# Fitting a minibinder to a tautomerase-like protein

The target, a tautomerase-like protein from Pseudonocardia, presents a surface of mixed chemistry: aromatic and aliphatic side chains lie among acidic and basic ones, across helices, strands and loops. A binder has to cover the greasy parts without stranding polar groups away from both water and a partner.

Target sequence: MGADPVMVVVRVKAPADVDPYTLEAELTRAICARPMTAELVLLPSWRRRSEGGLRRHDFVALLCAARTRSPSELTRAAEKIMGKAVRKRFGVAASAKVRPARSPEEIDAFWCSLRGTPCRL

Starting binder, 90 residues: DLEEEFEEKLPDDDRKKFRRYYKLMKMYVIWMVAYGKSISEALKKILKKIKKLIKQAKSDKSKDSKSILKILKVLKKLFKKFLKEVEKEQ

Predicted structure:
């Protein structure tokens, strides 16, 4: 019996000069080095100019574990792994926050990335 | 695999973007089914979104909009084929 997948939203703060696709690759590498699989997609985020040299990036990730785990356990594990990875590679000020997606409709906002333009109100 | 066949219809420069958007669409299907939607319902929602994105890309004048439009048209054909196969089995 496989674990049910958990869709999460990942918010990463990293130095402003870090390429967002490099972040995506590093997060994917870190999470998949464990008994957990993930698929991540970098999504354009609405963000202001960098603050204190940090820029926010949003990702959507689908998390699965080799063993059954609750959504909250997967979320916390992913946050710990990703946070450690970004701090190690990009500095101690970098961070990752992970939360469960609330509904499939949250993903609808991310589809705007296909046009190469950020979603705005 | 069927998605590889459709990917080959695109220039090399567009294949990475194709794989990213296919991955997102696949994640969306998996998530909706995990929350109780049928595969058919999930595929119909993806197709509706793709059609909307195609309309938006046609009105965009950026040079990237032409590449995105090609990718979206290929994805539309792919997901239409998935939907037809699913509906045949029902």
């Amino acid at each position: 019996m496989g674990a049910d997948p958990v869709m999460v939203v990942v918010r990463v703060k990293a130095p402003a000069d870090v390429d967002p696709y490099t972040l995506e690759a590093e997060l994917t590498r870190a999470i998949c080095a464990r008994p957990m699989t993930a698929e991540l997609v970098l999504l354009p985020s609405w963000r202001r100019r960098s603050e204190g040299g940090l820029r926010r990036h949003d990702f959507v990730a689908l998390l699965c574990a080799a063993r059954t785990r609750s959504p909250s356990e997967l979320t916390r594990a992913a946050e710990k792994i990703m946070g450690k990875a970004v701090r190690k590679r990009f500095g101690v000020a970098a961070s990752a926050k992970v939360r469960p997606a609330r509904s499939p409709e949250e993903i609808d906002a991310f589809w705007c990335s296909l046009r190469g333009t950020p979603c705005r109100l | 695999d069927l998605e590889e066949e459709f990917e080959e219809k695109l220039p090399d420069d567009d294949r990475k973007k194709f794989r990213r958007y296919y991955k997102l669409m696949k994640m969306y299907v998996i998530w909706m089914v995990a929350y109780g939607k049928s595969i058919s319902e999930a595929l119909k929602k993806i197709l509706k979104k793709i059609k909307k994105l195609i309309k938006q890309a046609k009105s965009d004048k950026s040079k990237d909009s032409k590449s995105i439009l090609k990718i979206l048209k290929v994805l539309k054909k792919l997901f239409k084929k998935f939907l037809k196969e699913v509906e045949k089995e029902q």

Nothing here is measured in a lab: the structures are computed, and each effect is judged from a prediction of the interface. The starting binder has no reliably modelled placement on the target. Each variant is built on the running best and compared with it.

## 1. Y21K, K23Q and D60P

Together, these replacements are predicted to be harmful, and the starting sequence remains the running best. The binder's second helix loses an aromatic ring and has a positive charge relocated, while a loop trades aspartate for rigid proline. Neither version docks convincingly, so contacts cannot explain the decline.

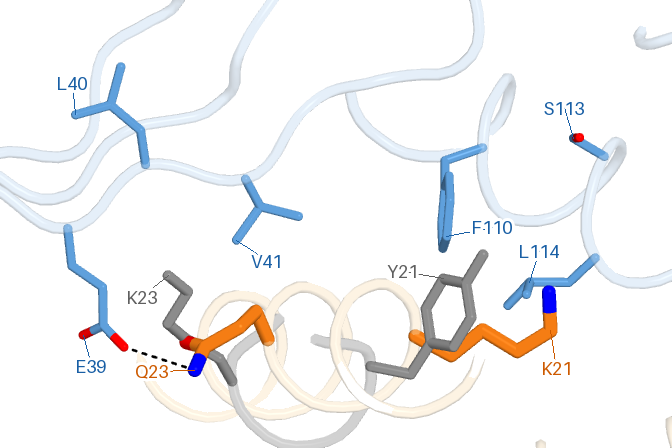
Y21K and K23Q near target Glu39, Val41, Phe110 and Leu114, with old side chains gray, new ones orange and target residues blue. The close-ups each come from a single predicted structure, whose polar contacts are dashed; a bond that most other predictions lack is treated as absent in the text.

## 2. K26H, Y28R and I68M

The prediction for this trio is harmful, and it is dropped. Two replacements alter charge on the binder's second helix, and the third puts a more flexible side chain on its fourth. The placement remains uncertain, and no single replacement can be blamed.

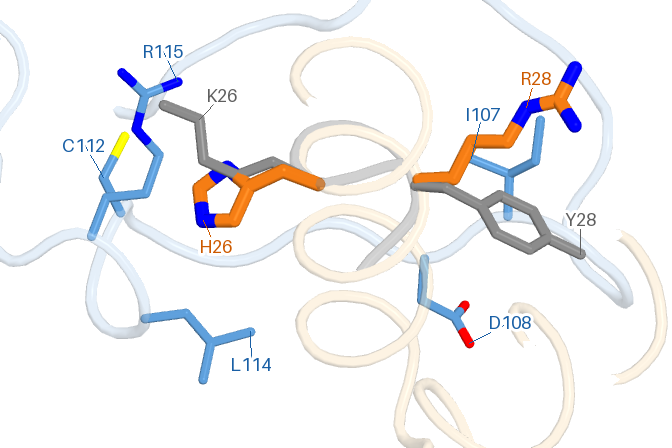
Y28R and K26H near target Ile107, Asp108 and Arg115, with the old binder laid onto the new pose.

## 3. Y21K

Alone, Y21K is predicted to be harmless, but with no gain it is not kept. There is still no dependable binding mode. The decline in variant 1 therefore probably involves K23Q or D60P, separately or in combination with the rest.

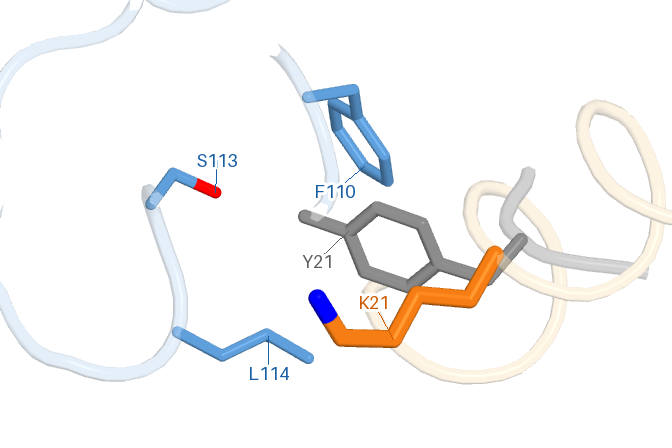
Y21K near target Phe110, Ser113 and Leu114.

## 4. M27F

This replacement comes out harmless in the prediction and is not adopted. Exchanging flexible methionine for a rigid ring on the second helix leaves the binder's placement unresolved.

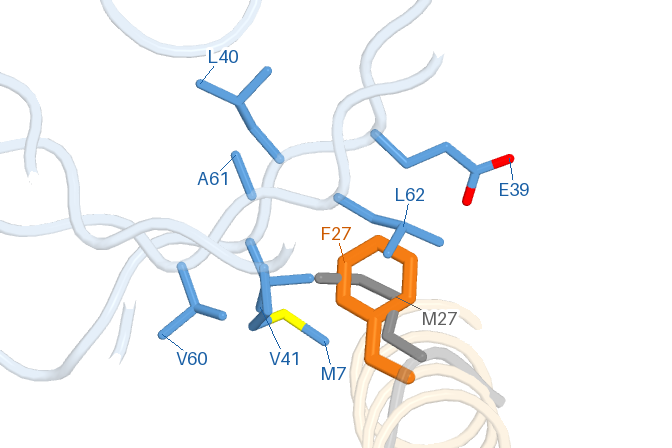
M27F near target Met7, Glu39, Val41 and Leu62.

## 5. A34P

A34P is predicted to be harmless, leaving the running best unchanged. Proline usually disrupts helical hydrogen bonding, but with no trustworthy complex before or after, this says little about what the position tolerates.

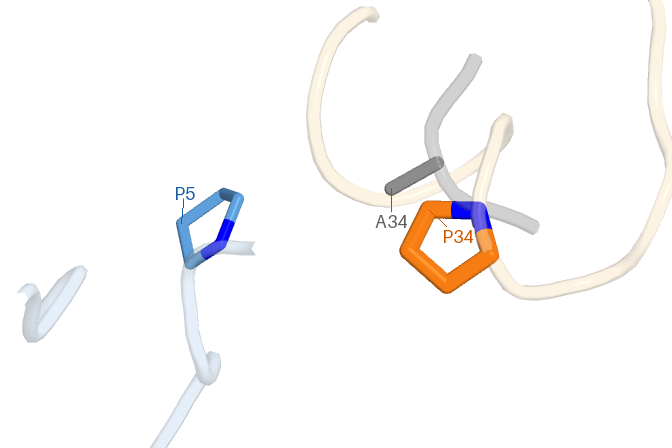
A34P near target Pro5.

## 6. Y28Q

Y28Q is predicted to be helpful and becomes the running best. The binder now has a credible placement, with Gln28, on its second helix, resting against target Ile107 and Trp111 and hydrogen bonding to the latter. Glutamine is slimmer than tyrosine and can both donate and accept hydrogen bonds, which plausibly suits a partly polar site.

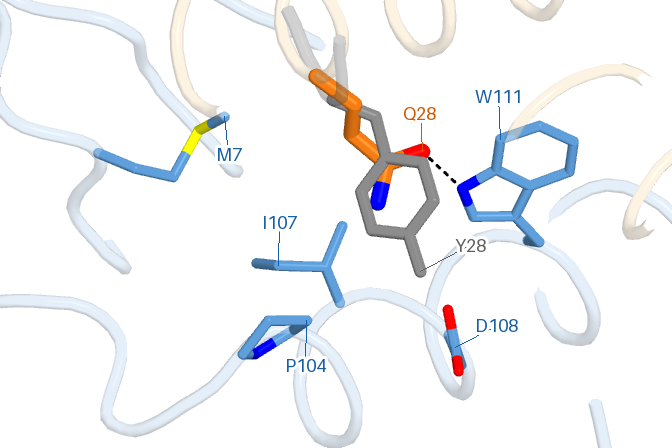
Y28Q near target Ile107, Asp108 and Trp111.

## 7. L72F

The predicted effect is harmless, and the replacement is left behind. Leu72, on the binder's fourth helix, has no consistent contact with the target, whereas Phe72 reaches target Arg115. Binder Tyr21 also gains a hydrogen bond to the backbone of target Leu114. Extra contacts do not necessarily improve a design.

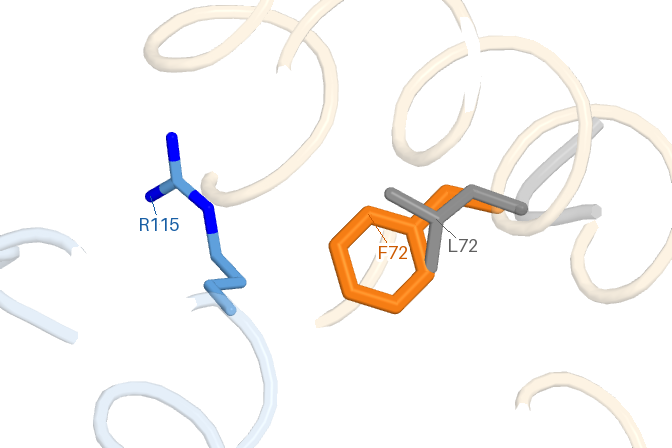
L72F near target Arg115.

## 8. Y21F, M25G and Q56I

This combination is predicted to be helpful, and all three replacements carry forward. Binder Tyr21 lies against target Leu114 and Arg115, hydrogen bonding to the latter's backbone; Phe21 gives up that bond but adds contact with target Trp111. Binder Met25 leans on Trp111, while Gly25 hardly reaches it. On the third helix, Ile56 retains Gln56's contact with target Cys119 but loses its hydrogen bond to the backbone of target Arg120.

Elsewhere, binder Leu24 gains target Phe110, and binder Ile50 and Leu75 close in on Trp111, although Gln28 stops packing against that ring. Removing the methionine may let the tryptophan settle deeper among the binder's helices, but the credit belongs to the set.

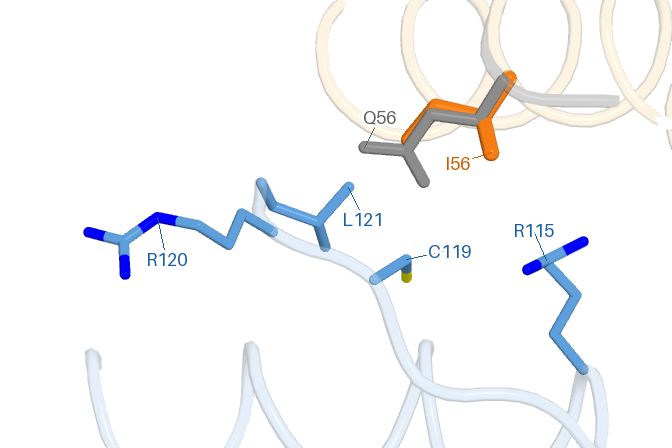
Q56I near target Arg115, Cys119, Arg120 and Leu121.

## 9. K49R, I56D and L75I

These three are predicted to be harmful and are discarded. On the binder's third helix, Arg49 preserves Lys49's salt bridge with target Asp108 but loses its contacts with target Trp111 and Leu121. Binder Asp56 leaves target Cys119 and only grazes target Arg115, and Ile75 largely gives up Leu75's contact with Trp111.

Binder Lys52 and Leu53 also lose Leu121. A new salt bridge from binder Lys23 to target Glu39 apparently cannot offset the lost nonpolar packing, though the individual contributions are unknown.

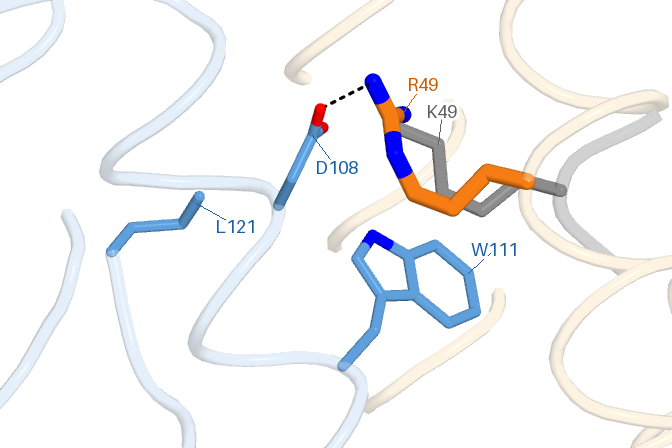
K49R near target Asp108, Trp111 and Leu121.

## 10. D64E

Lengthening this acidic side chain is predicted to be harmless, and the running best stands. Neither residue, on the binder's fourth helix, keeps in contact with the target. The salt bridge between binder Asp60 and target Arg115 disappears without evident cost, suggesting that it contributes little.

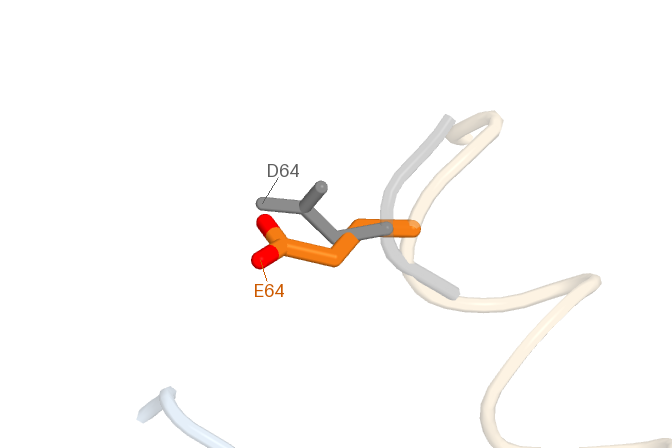
D64E, with no target residue close enough to be drawn.

## 11. F21L, I30W and D60T

Harmful is the prediction for this variant, so it is set aside. Binder Leu21 keeps Phe21's contacts with target Trp111 and Leu114 but no longer reaches Arg115. Binder Trp30 adds target Pro5 and Cys64 to Ile30's contact with Leu62. In the binder loop, Thr60 turns Asp60's salt bridge with Arg115 into a hydrogen bond.

Binder Arg20 and Leu24 both lose target Leu114, and binder Trp31 loses target Ile107, despite gains elsewhere. The second helix may sit less well, but the cause cannot be pinned on one replacement.

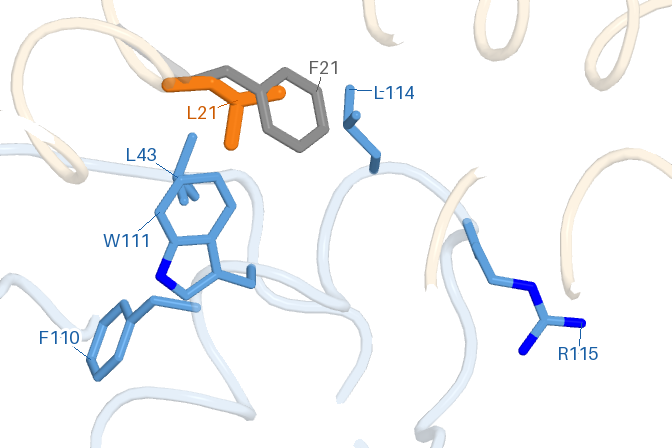
F21L near target Phe110, Trp111, Leu114 and Arg115.

## 12. I30L

Swapping these isomers is predicted to be harmless, and Ile30 stays. Both touch target Leu62, so either aliphatic shape seems adequate. Nearby, binder Arg20 gains target Val41 as binder Met27 loses it, and binder Lys23 drops a hydrogen bond to the backbone of target Leu40.

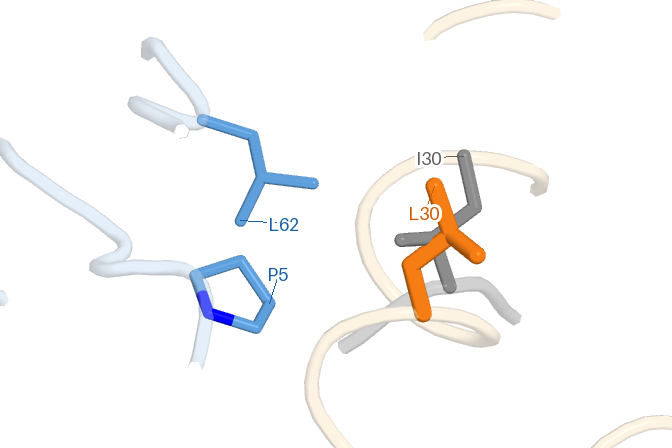
I30L near target Pro5 and Leu62.

## 13. M27F

On the current running best, M27F is predicted to be harmful and is not retained. Both binder side chains touch target Met7, Glu39, Val41, Val60, Ala61 and Leu62, and binder Trp31 even gains target Ala101, so the contacts do not explain the loss. Methionine may mould to this strand surface better than a rigid ring. Any such preference could have been hidden in variant 4, which lacked a settled placement.

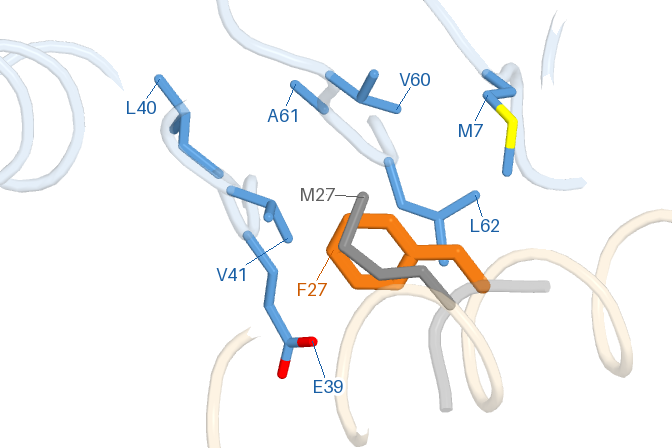
M27F near target Met7, Glu39, Val41, Val60, Ala61 and Leu62.

## 14. K49I

K49I is predicted to be very helpful and becomes the running best. Binder Lys49 forms a salt bridge with target Asp108 and touches target Trp111 and Leu121. Ile49 gives up the bridge and Leu121, sitting against Asp108 and Trp111 instead.

The aspartate finds other partners: a salt bridge with binder Lys45 and a hydrogen bond with binder Gln28. A likely reading is that a compact nonpolar side chain suits the spot beside the tryptophan, while neighbours satisfy the charge.

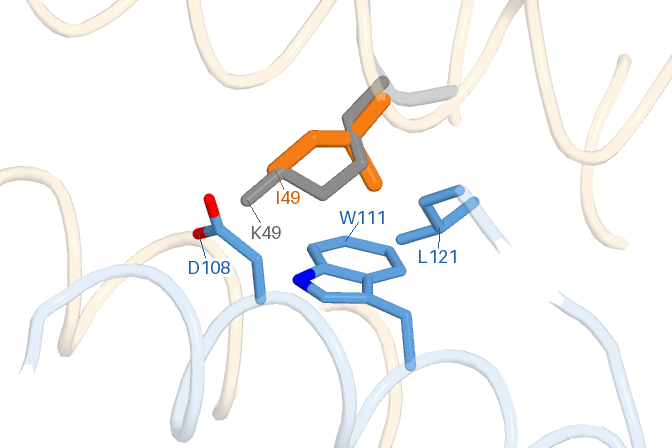
K49I near target Asp108, Trp111 and Leu121.

## 15. W31Y

The smaller ring is predicted to be harmless, and the running best keeps Trp31. Binder Tyr31 maintains contact with target Met7, Leu62 and Ile107 but loses Pro104, while binder Tyr35 gains target Pro5. Either aromatic seems able to cover this nonpolar patch.

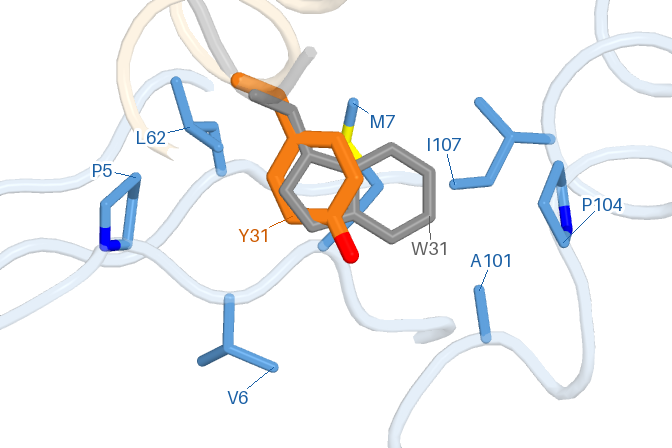
W31Y near target Met7, Leu62, Pro104 and Ile107.

## 16. F21W

This replacement is predicted to be harmless and is not taken up. Like Phe21, binder Trp21 touches target Trp111, Leu114 and Arg115, and it adds a hydrogen bond to the Trp111 backbone. Binder Lys17 also bonds to the backbone of Leu114 and Arg115. These bonds may merely replace ones otherwise made with water.

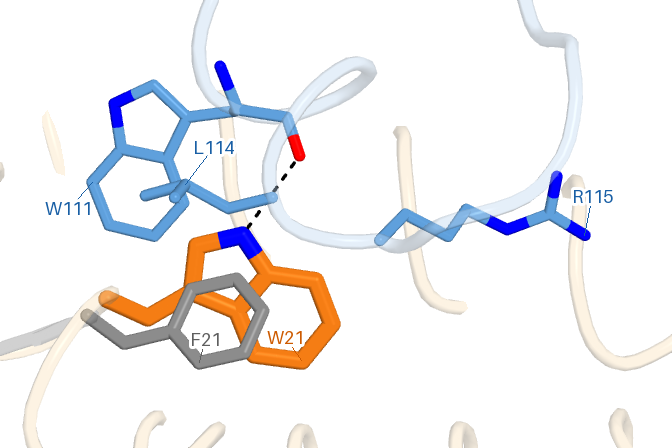
F21W near target Trp111, Leu114 and Arg115.

## The overall best design

Variant 14 is the overall best, carrying Y21F, M25G, Y28Q, K49I and Q56I. It is predicted to be far better than the start and has a confidently modelled interface, though whether it really binds is unknown.

Final sequence: DLEEEFEEKLPDDDRKKFRRFYKLGKMQVIWMVAYGKSISEALKKILKIIKKLIKIAKSDKSKDSKSILKILKVLKKLFKKFLKEVEKEQ

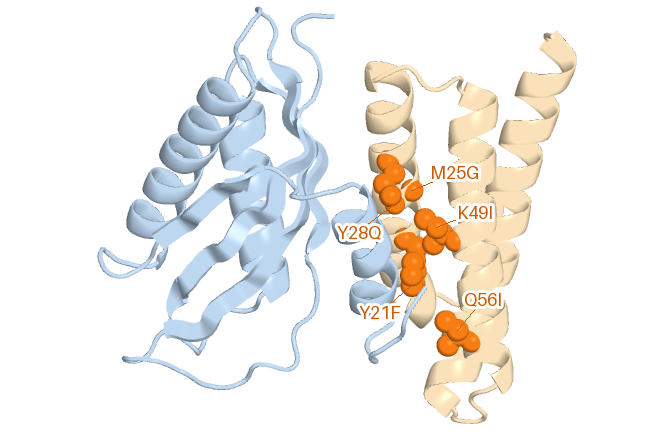
The final complex, with the target pale blue, the binder pale orange and side chains that differ from the start as orange spheres.

## What this target wants from a binder

The predictions favor a nonpolar enclosure for target Trp111, built from binder Phe21, Leu24, Ile46, Ile49, Ile50, Leu53 and Leu75. Isoleucine at 49 is strongly preferred to lysine, and position 21 accepts phenylalanine or tryptophan. Gly25 and Ile56, the latter against target Cys119, are supported only as a set with Phe21.

A second patch, around target Met7 and Leu62, favors flexible methionine at binder 27, isoleucine or leucine at 30, and tryptophan or tyrosine at 31.

Polar groups fit where they have partners. Glutamine at binder 28, preferred to tyrosine, hydrogen bonds to target Asp108 and Trp111. Binder Lys45, Lys26 and Arg20 pair with target Asp108, Glu39 and Glu24 respectively, though their individual value is untested.

The predictions argue against phenylalanine at binder 27 and, more tentatively, against combinations that loosen packing on target Trp111, Leu114 and Leu121. They give no reason to add contacts for their own sake, or to protect a salt bridge when a neighbour can take it over.